# Side-chain replacements in a nanobody against IscX

A histidine stands out on a helical face of the FeS assembly protein IscX, beside a loop carrying aspartate, proline and threonine. This helix and loop were the site for a series of nanobody variants. All structures and effects on binding described here were predicted by computation, not measured.

Target sequence: MMCKALDGNIPYNNSKKHYTSSRIKLSKGRPDMGLRWTDTIDIAIELSEAHPDVDPQWVRFTDMHAWICALPEFSDDPTKSTEGLLEAIQMAWIDEAN

Starting nanobody: EVQLVESGGRLVRTGGSLRLSCAASGFTSNVYIMGWFRQAPGKEREVVAAINIFWGQPWHADFVKGRFTISRDNAKNTVYLQMNSLKPEDTAVYYCAALGGAPGSDNLLTMYWGQGTQVTVSS

Computed backbone of the complex, before any changes:
């Protein structure tokens, strides 16, 4: 029963990775979370939450691309990124981390 | 330097099943996504499915969800496309593709393509 409660009100299993690393469970109830490459600000928010120890000024685009495609809410074509979209996501991530 | 070899395309009946394979060779460890595109005559090439070969996370285009499944082998150099419930509109040349970092750069992404394999679905 608490699948919904795990989904509903359960505080995160703390810390960085607990409930966030179970974010596939949190995203289970969010109907508006289909992220596309153009959702640059929302992607940046998700990246900042998933990778709080990463300094986005120094992130490798190959790492960032892989992490974006691994976000549970991401549902766009993983081969469709452009350098400009990745740059926009990085800039938004820098802004979010400040 | 990265070579992609597709196999498995053939003629099948509507409702039938088919499995495509793509073996990657000649690449360094910079490739991390592989996938399938298709192109029917007179149409633009379109993505069908893709997978992260290290984590195994798949992605499928909406028009194939529930019917096609992408997967990879344990050696992370071969991907498969299991195609079920085939329809005549699935008739196309299917291309394997790989995405990874360009040699010598952390910020450039490069796409590699196979030669394609023909899938024909008859009524």
């Amino acid at each position: 029963m608490m699948c919904k409660a795990l989904d509903g009100n359960i505080p995160y299993n703390n810390s960085k990775k607990h409930y966030t690393s179970s974010r596939i469970k949190l995203s289970k109830g969010r109907p508006d979370m289909g992220l596309r490459w153009t959702d640059t600000i929302d992607i940046a928010i998700e990246l900042s939450e998933a990778h709080p120890d990463v300094d986005p000024q120094w992130v490798r685009f190959t790492d960032m691309h892989a992490w974006i495609c691994a976000l549970p809410e991401f549902s766009d074509d993983p081969t469709k990124s452009t350098e400009g979209l990745l740059e926009a996501i990085q800039m938004a991530w820098i802004d979010e981390a400040n | 330097e990265v070579q992609l070899v597709e196999s498995g395309g053939r003629l099948v009946r509507t409702g039938g099943s088919l499995r495509l394979s793509c073996a990657a060779s000649g690449f360094t460890s910079n490739v991390y996504i592989m996938g399938w595109f298709r192109q029917a005559p007179g149409k633009e090439r379109e993505v069908v499915a893709a997978i992260n070969i290290f984590w195994g996370q798949p992605w499928h285009a909406d028009f194939v969800k529930g019917r096609f499944t992408i997967s990879r082998d344990n050696a992370k150099n071969t991907v498969y496309l299991q195609m079920n419930s085939l329809k005549p509109e699935d008739t196309a040349v299917y291309y394997c593709a790989a995405l990874g970092g360009a040699p010598g750069s952390d910020n450039l992404l490069t796409m590699y393509w196979g030669q394609g394999t023909q899938v024909t679905v008859s009524s």

Numbering runs sequentially along each chain, not by an antibody scheme. Initially, binder residues Y32, Q57, D106, N107 and L109 met the target from R60 to A70, while binder residues F37, V47, A50, W59 and M111 covered its S75–T79 loop. Each variant was built on, and compared with, the best design so far, called the baseline.

## W59Y+L109S

The predicted effect of W59Y+L109S on binding was detrimental. W59, in CDR2, had covered target D76, D77 and P78 and hydrogen-bonded to the loop's backbone. L109, in CDR3, had rested against target T62 and H65. Smaller side chains may have buried less surface, but the variant could not be placed reliably. Neither replacement was kept.

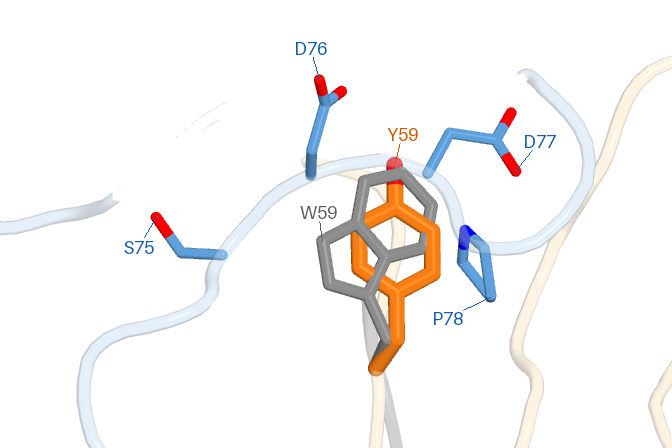
W59Y beside target S75–P78, with the old side chain in gray, the new one in orange and target residues in blue. Only one of the repeated predictions is pictured each time, with dashes for its possible hydrogen bonds; a bond that most other predictions lack is treated as absent in the text.

## N107S

With N107S, the binder was predicted to hold the target about as firmly, and the baseline stood. N107, in CDR3, had touched target F61 and hydrogen-bonded to its backbone. The serine's placement was uncertain, but another small polar residue seemed acceptable here.

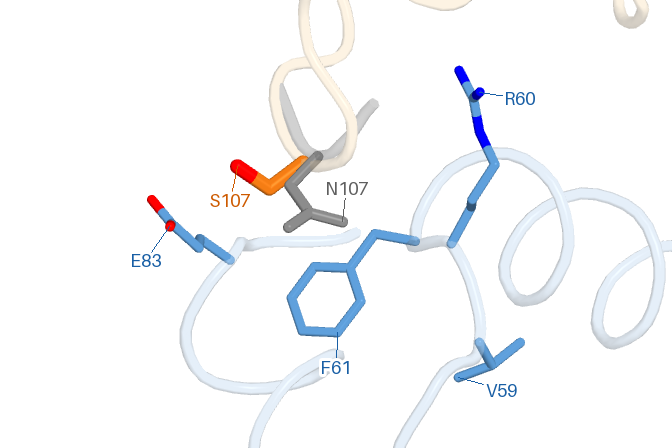
N107S near target V59, R60, F61 and E83.

## Y32E+Q57V

Carrying Y32E+Q57V, the binder formed a weaker modelled interaction than the baseline, and the pair was dropped. Y32, in CDR1, had hydrogen-bonded to target H65, and Q57, in CDR2, to the backbone of target C69. Glutamate lacks tyrosine's ring and valine's side chain cannot hydrogen-bond, so either could have been responsible. No dependable structure emerged.

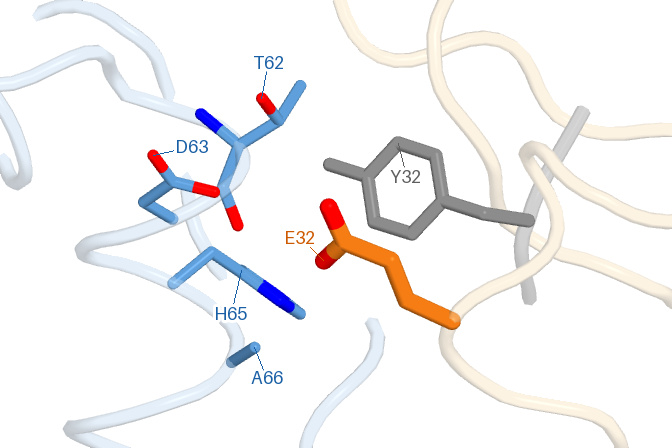
Y32E near target T62, D63, H65 and A66.

## Q57K

Q57K was a predicted upgrade to binding and entered the baseline. The glutamine had bonded to the backbone of target C69 and leaned on A70. Lysine hydrogen-bonded to the target backbone at C69, L71 and F74. Carbonyl oxygens are often left exposed where a helix ends, and a flexible, positively charged donor probably suited such a cluster.

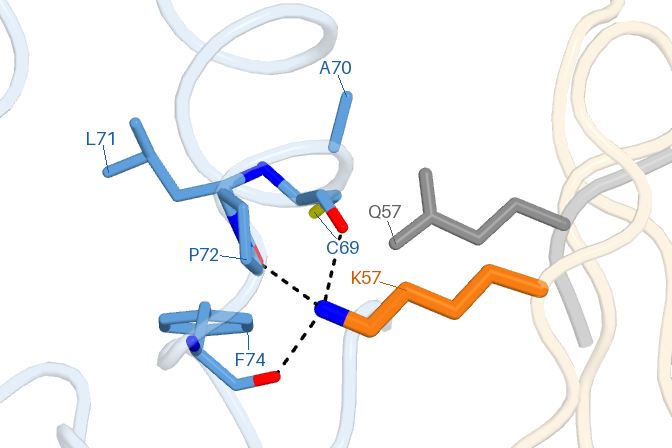
Q57K with target C69–P72 and F74.

## W59Y

With W59Y alone, the modelled complex seemed about as tightly bound, so tryptophan stayed. Tyrosine lost the hydrogen bonds to the backbone of target S75 and D76 but still covered D76, D77 and P78. Aromatic packing thus appeared to matter more than those bonds. This also cast suspicion on L109S in the earlier pair, although the baseline had since changed.

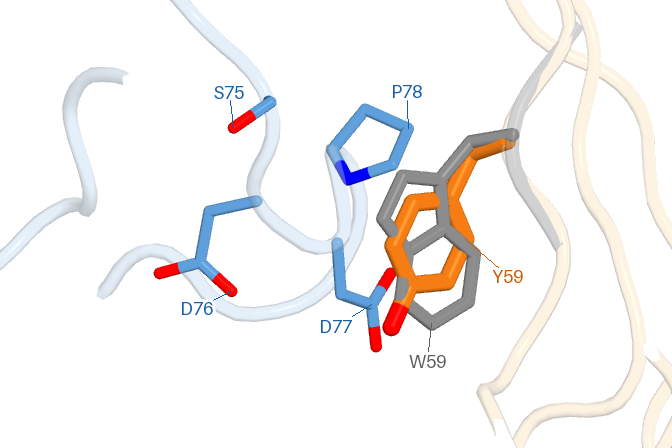
W59Y against target S75–P78, with the old binder laid onto the new pose.

## K57W

Under K57W, the computed affinity moved downward, and lysine was retained. The variant had no trustworthy pose. A rigid, uncharged indole presumably could not reproduce lysine's bonds to the backbone of target C69, L71 and F74.

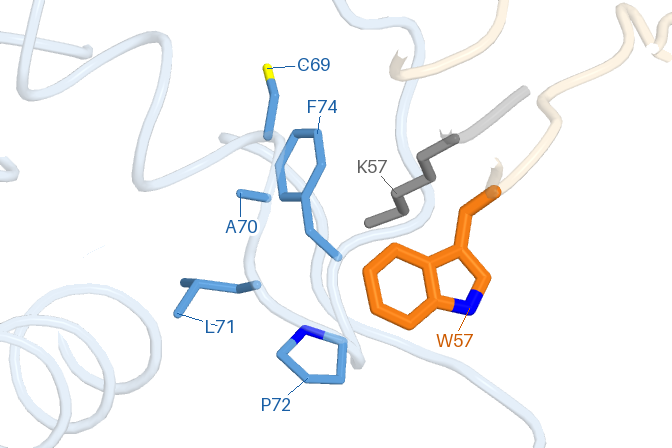
K57W with target C69–P72 and F74.

## A50D

The predicted effect of A50D was strongly detrimental, and alanine stayed. This CDR2 residue had set its methyl group against target P78. Aspartate could not be positioned with confidence, but it would plausibly force a charge into a tight nonpolar contact, close to the target's acidic D77.

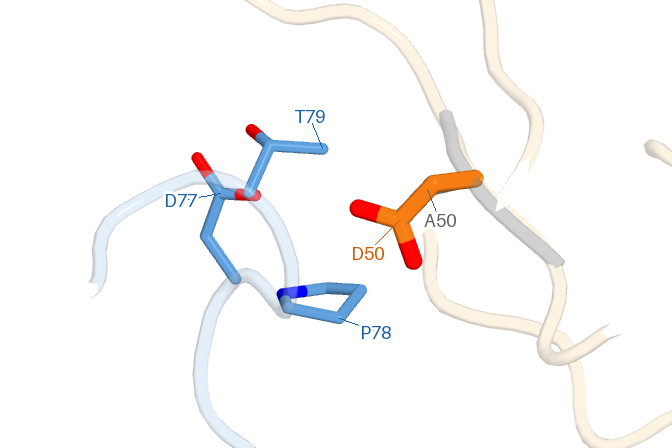
A50D near target D77, P78 and T79, with the variant laid onto the earlier pose.

## K57F

With K57F, the binder was expected to hold the target less firmly, and the baseline was unchanged. Phenylalanine's side chain has no donor for the backbone of target C69, L71 or F74. Although its placement was unresolved, the result agreed with K57W: aromatic bulk seemed a poor substitute for lysine's ammonium group.

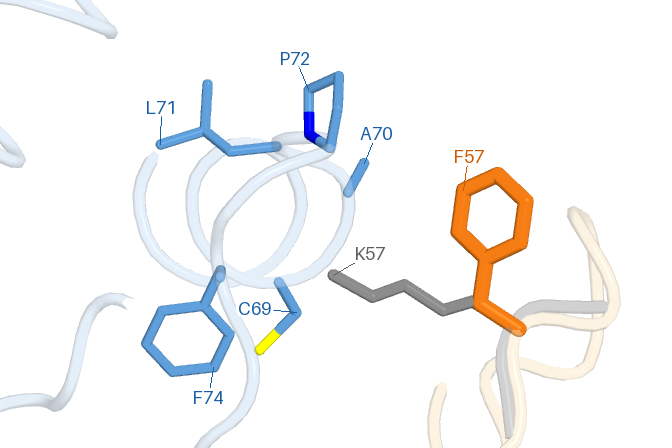
K57F near target C69–P72 and F74, with the variant laid onto the earlier pose.

## L99T+D106T

Carrying L99T+D106T, the binder formed a far weaker predicted interaction, and both CDR3 replacements were discarded. L99 had only grazed target H65, P78 and T79, whereas D106 had made a salt bridge with target R60 and a backbone hydrogen bond to T62. Losing the charge pair was one plausible cause, but the pose was uncertain and neither replacement was tested alone.

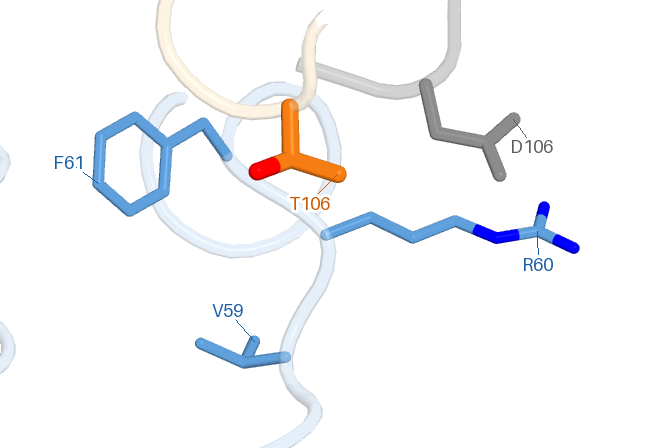
D106T near target V59, R60 and F61, with the variant laid onto the earlier pose.

## N107S+L109I

N107S+L109I was roughly neutral for computed binding and was not adopted. Serine lost the hydrogen bond to the backbone of target F61 and merely brushed F61 and T62. Isoleucine preserved leucine's packing against target T62 and H65. As with N107S alone, the asparagine's bond looked dispensable.

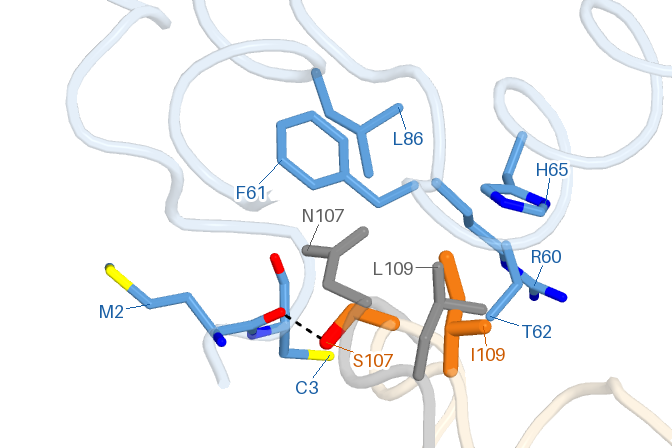
N107S and L109I with target residues including F61, T62, H65 and L86.

## V31N+N52V

With V31N+N52V, the modelled complex seemed far more tightly bound, and it became the baseline. Neither original residue had made a steady contact. Now N31, in CDR1, hydrogen-bonded to target D63, and V52, in CDR2, packed against target C69. An amide thus met an acidic residue, and a hydrocarbon met a fairly nonpolar one.

The neighboring contacts shifted too. Binder Y32 left target H65 and A66, while binder I33, W55 and K57 gained contacts with target H65, W67 and A70, respectively. The improvement could have come from either replacement or from this wider rearrangement.

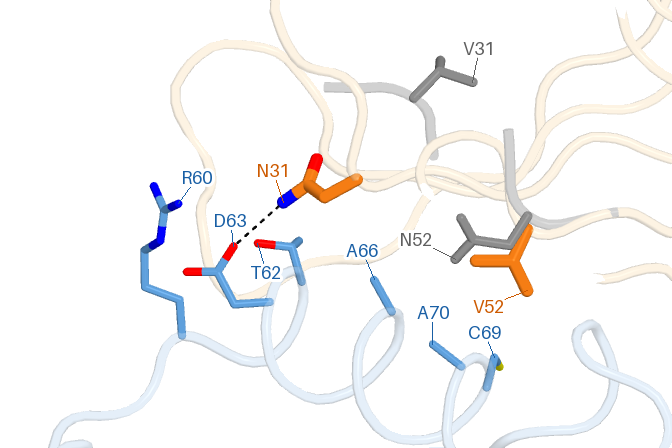
V31N and N52V with target residues including D63, A66, C69 and A70, with the old binder laid onto the new pose.

## S29T+F54S

Under S29T+F54S, the predicted affinity moved upward, and both replacements were carried forward. Neither position touched the target consistently before or after, and binder W55 lost its packing against target A66 and W67. The contacts did not explain the gain.

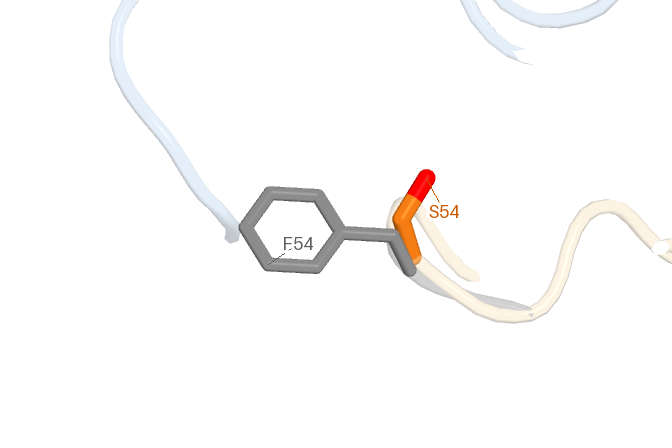
F54S, with no target residue close enough to be drawn.

## L109I

The computed effect of L109I alone was detrimental, so leucine stayed. Isoleucine kept the contacts with target T62 and H65 and added F61, but binder N31 lost its hydrogen bond and packing with target T62. Those N31 contacts had not existed when N107S+L109I proved neutral, which might explain the difference. A local gain in contact can carry a cost elsewhere.

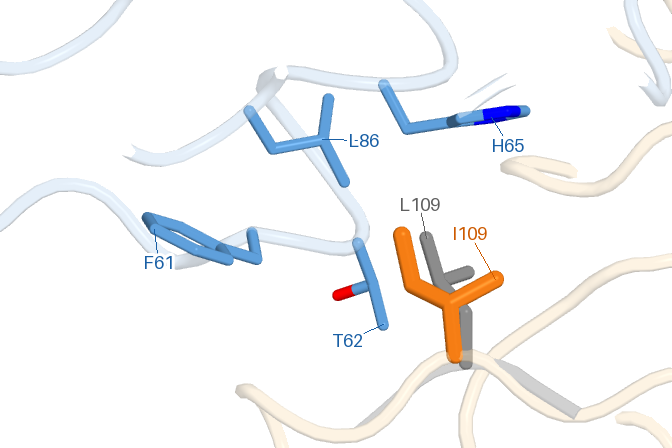
L109I with target F61, T62, H65 and L86.

## G101R+N107F

With G101R+N107F, the binder was predicted to hold the target much less firmly, and the pair was rejected. Arginine pressed against target T62, which glycine had scarcely reached. Phenylalanine gave up the asparagine's contacts with target F61 and lay against M1 and M2 at the target's N terminus. The added bulk may have disturbed the fit of CDR3, though the two effects could not be separated.

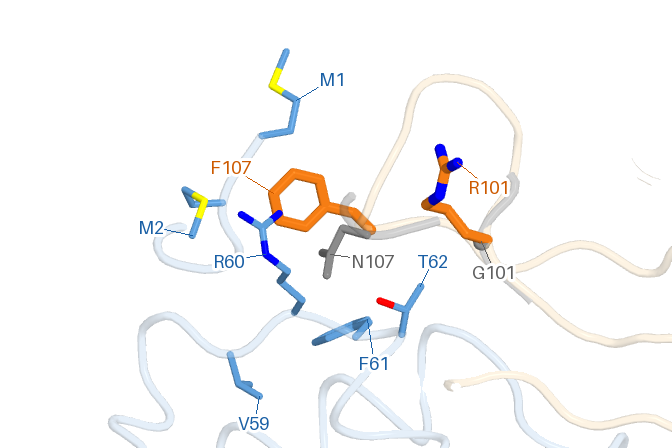
G101R and N107F with target M1, M2 and V59–T62.

## V52A

Carrying V52A, the binder formed a weaker modelled interaction than the baseline, and valine was kept. Alanine lost the packing against target C69 and found no steady substitute. Position 52 apparently needed enough nonpolar reach to meet the helix, suggesting that valine had contributed to the gain from V31N+N52V.

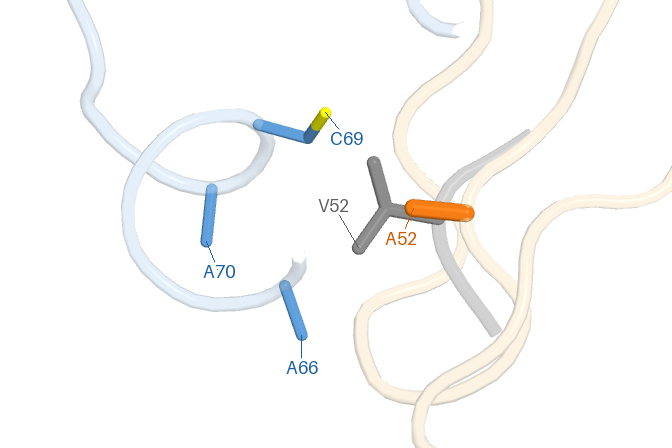
V52A near target A66, C69 and A70.

## W59M+N107D

W59M+N107D was a large downgrade to predicted binding and was set aside. Methionine removed the aromatic face that had covered target D76–P78, while aspartate put an acid where asparagine had bonded to the backbone of target F61. The tolerated tyrosine and serine had preserved a ring and a neutral polar group, respectively. Either departure could have mattered, and the new geometry remained uncertain.

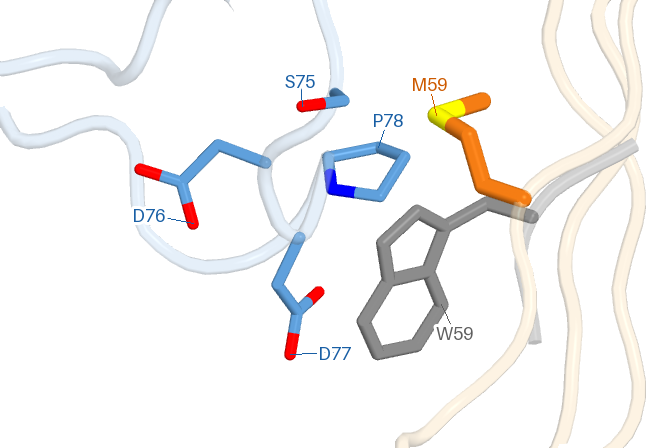
W59M beside target S75–P78.

## N31L+L99F

With N31L+L99F, the modelled complex seemed far more loosely bound, and the baseline stood. Leucine at 31 lost the hydrogen bonds to target T62 and D63. Binder L99 had by now settled against target H65 and T79, but phenylalanine retained only H65.

Binder Y32 also returned to target H65 and A66, while binder I33 left H65 and binder K57 left target A70. This partly reversed the rearrangement seen with V31N+N52V, although neither replacement could be blamed alone.

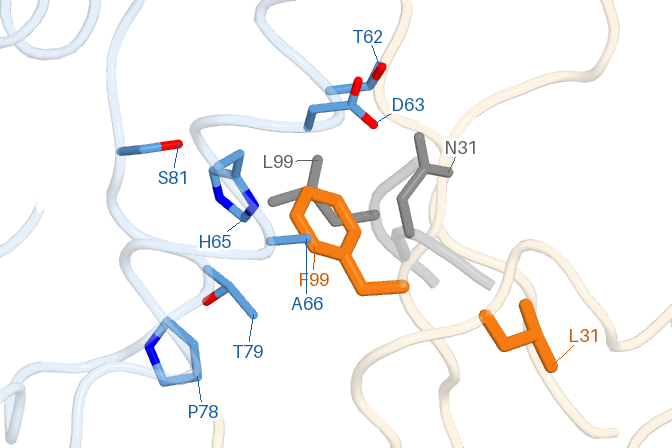
N31L and L99F with target residues including T62, D63, H65 and T79.

## I33R

Under I33R, the computed affinity moved sharply downward, and isoleucine stayed. This CDR1 residue had touched target H65, C69 and P78, bridging helix and loop. No reliable pose was obtained for arginine, which was probably too long and too polar for that space.

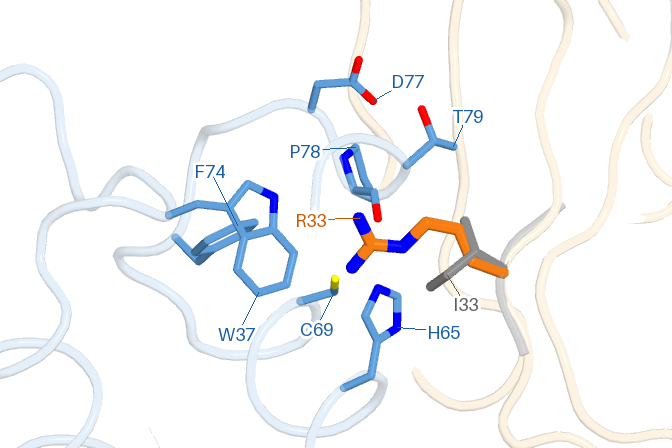
I33R among target residues including H65, C69 and P78, with the variant laid onto the earlier pose.

## W55V

The predicted effect of W55V was favorable, and it joined the baseline. The CDR2 tryptophan had touched target A5, L6 and A70, whereas valine kept only A70. Binder V52 gained contact with target A70 as binder K57 lost it, and binder N31 exchanged its contacts with target T62 for packing against A66.

The smaller side chain may have let the binder settle better on the helix. Evidently the contact between binder N31 and target T62 was not essential, so its loss was at best a partial explanation for L109I.

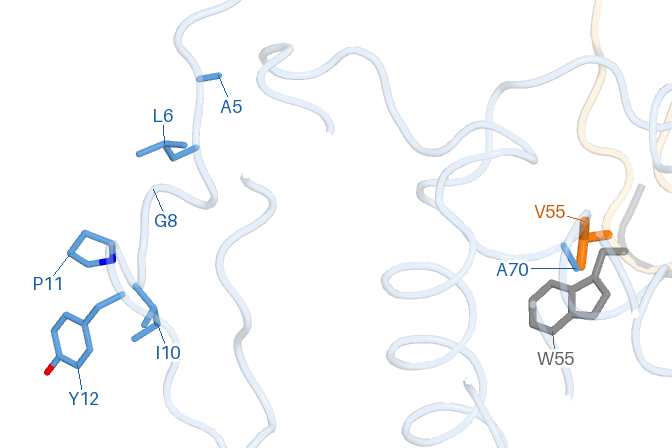
W55V with target residues including A5, L6 and A70.

## The resulting design

The best design carried S29T+V31N+N52V+F54S+W55V+Q57K. Its predicted binding was far better than that of the starting nanobody, and its interface was modelled with confidence.

Final sequence: EVQLVESGGRLVRTGGSLRLSCAASGFTTNNYIMGWFRQAPGKEREVVAAIVISVGKPWHADFVKGRFTISRDNAKNTVYLQMNSLKPEDTAVYYCAALGGAPGSDNLLTMYWGQGTQVTVSS

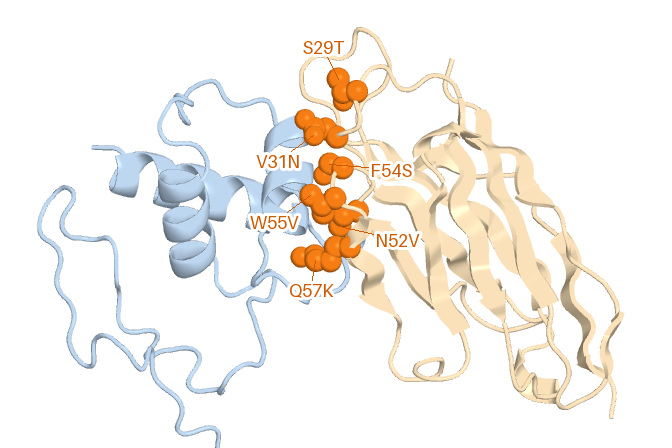
The whole final complex, with the target pale blue, the binder pale orange and side chains that differ from the start as orange spheres.

## What IscX asks of a binder

Along the target helix, the predictions favored nonpolar packing flanked by hydrogen bonds. At one end, binder N31 bonded to target D63. At the other, binder K57 engaged the backbone of target C69, L71 and F74, outperforming glutamine and both aromatic residues tried. Binder I33, V52, V55, L99 and L109 supplied aliphatic surfaces for target T62, H65, C69 and A70.

Over the target's D76–T79 loop, the models favored a small alanine at binder position 50 and an aromatic ring at 59, with F37, V47 and M111 making contacts that were never varied. Binder position 107 accepted a small neutral polar residue, either asparagine or serine. T29 and S54 were favored as a pair, without a clear structural reason.

The predictions argued most strongly against the single replacements A50D and I33R, which both put a charge beside target P78. They also disfavored shortening binder V52, keeping tryptophan at 55 and, in the later baseline, using isoleucine at 109. The pairs L99T+D106T, G101R+N107F, W59M+N107D and N31L+L99F all carried large predicted penalties, but those warnings applied to the combinations, since their members were not tested separately.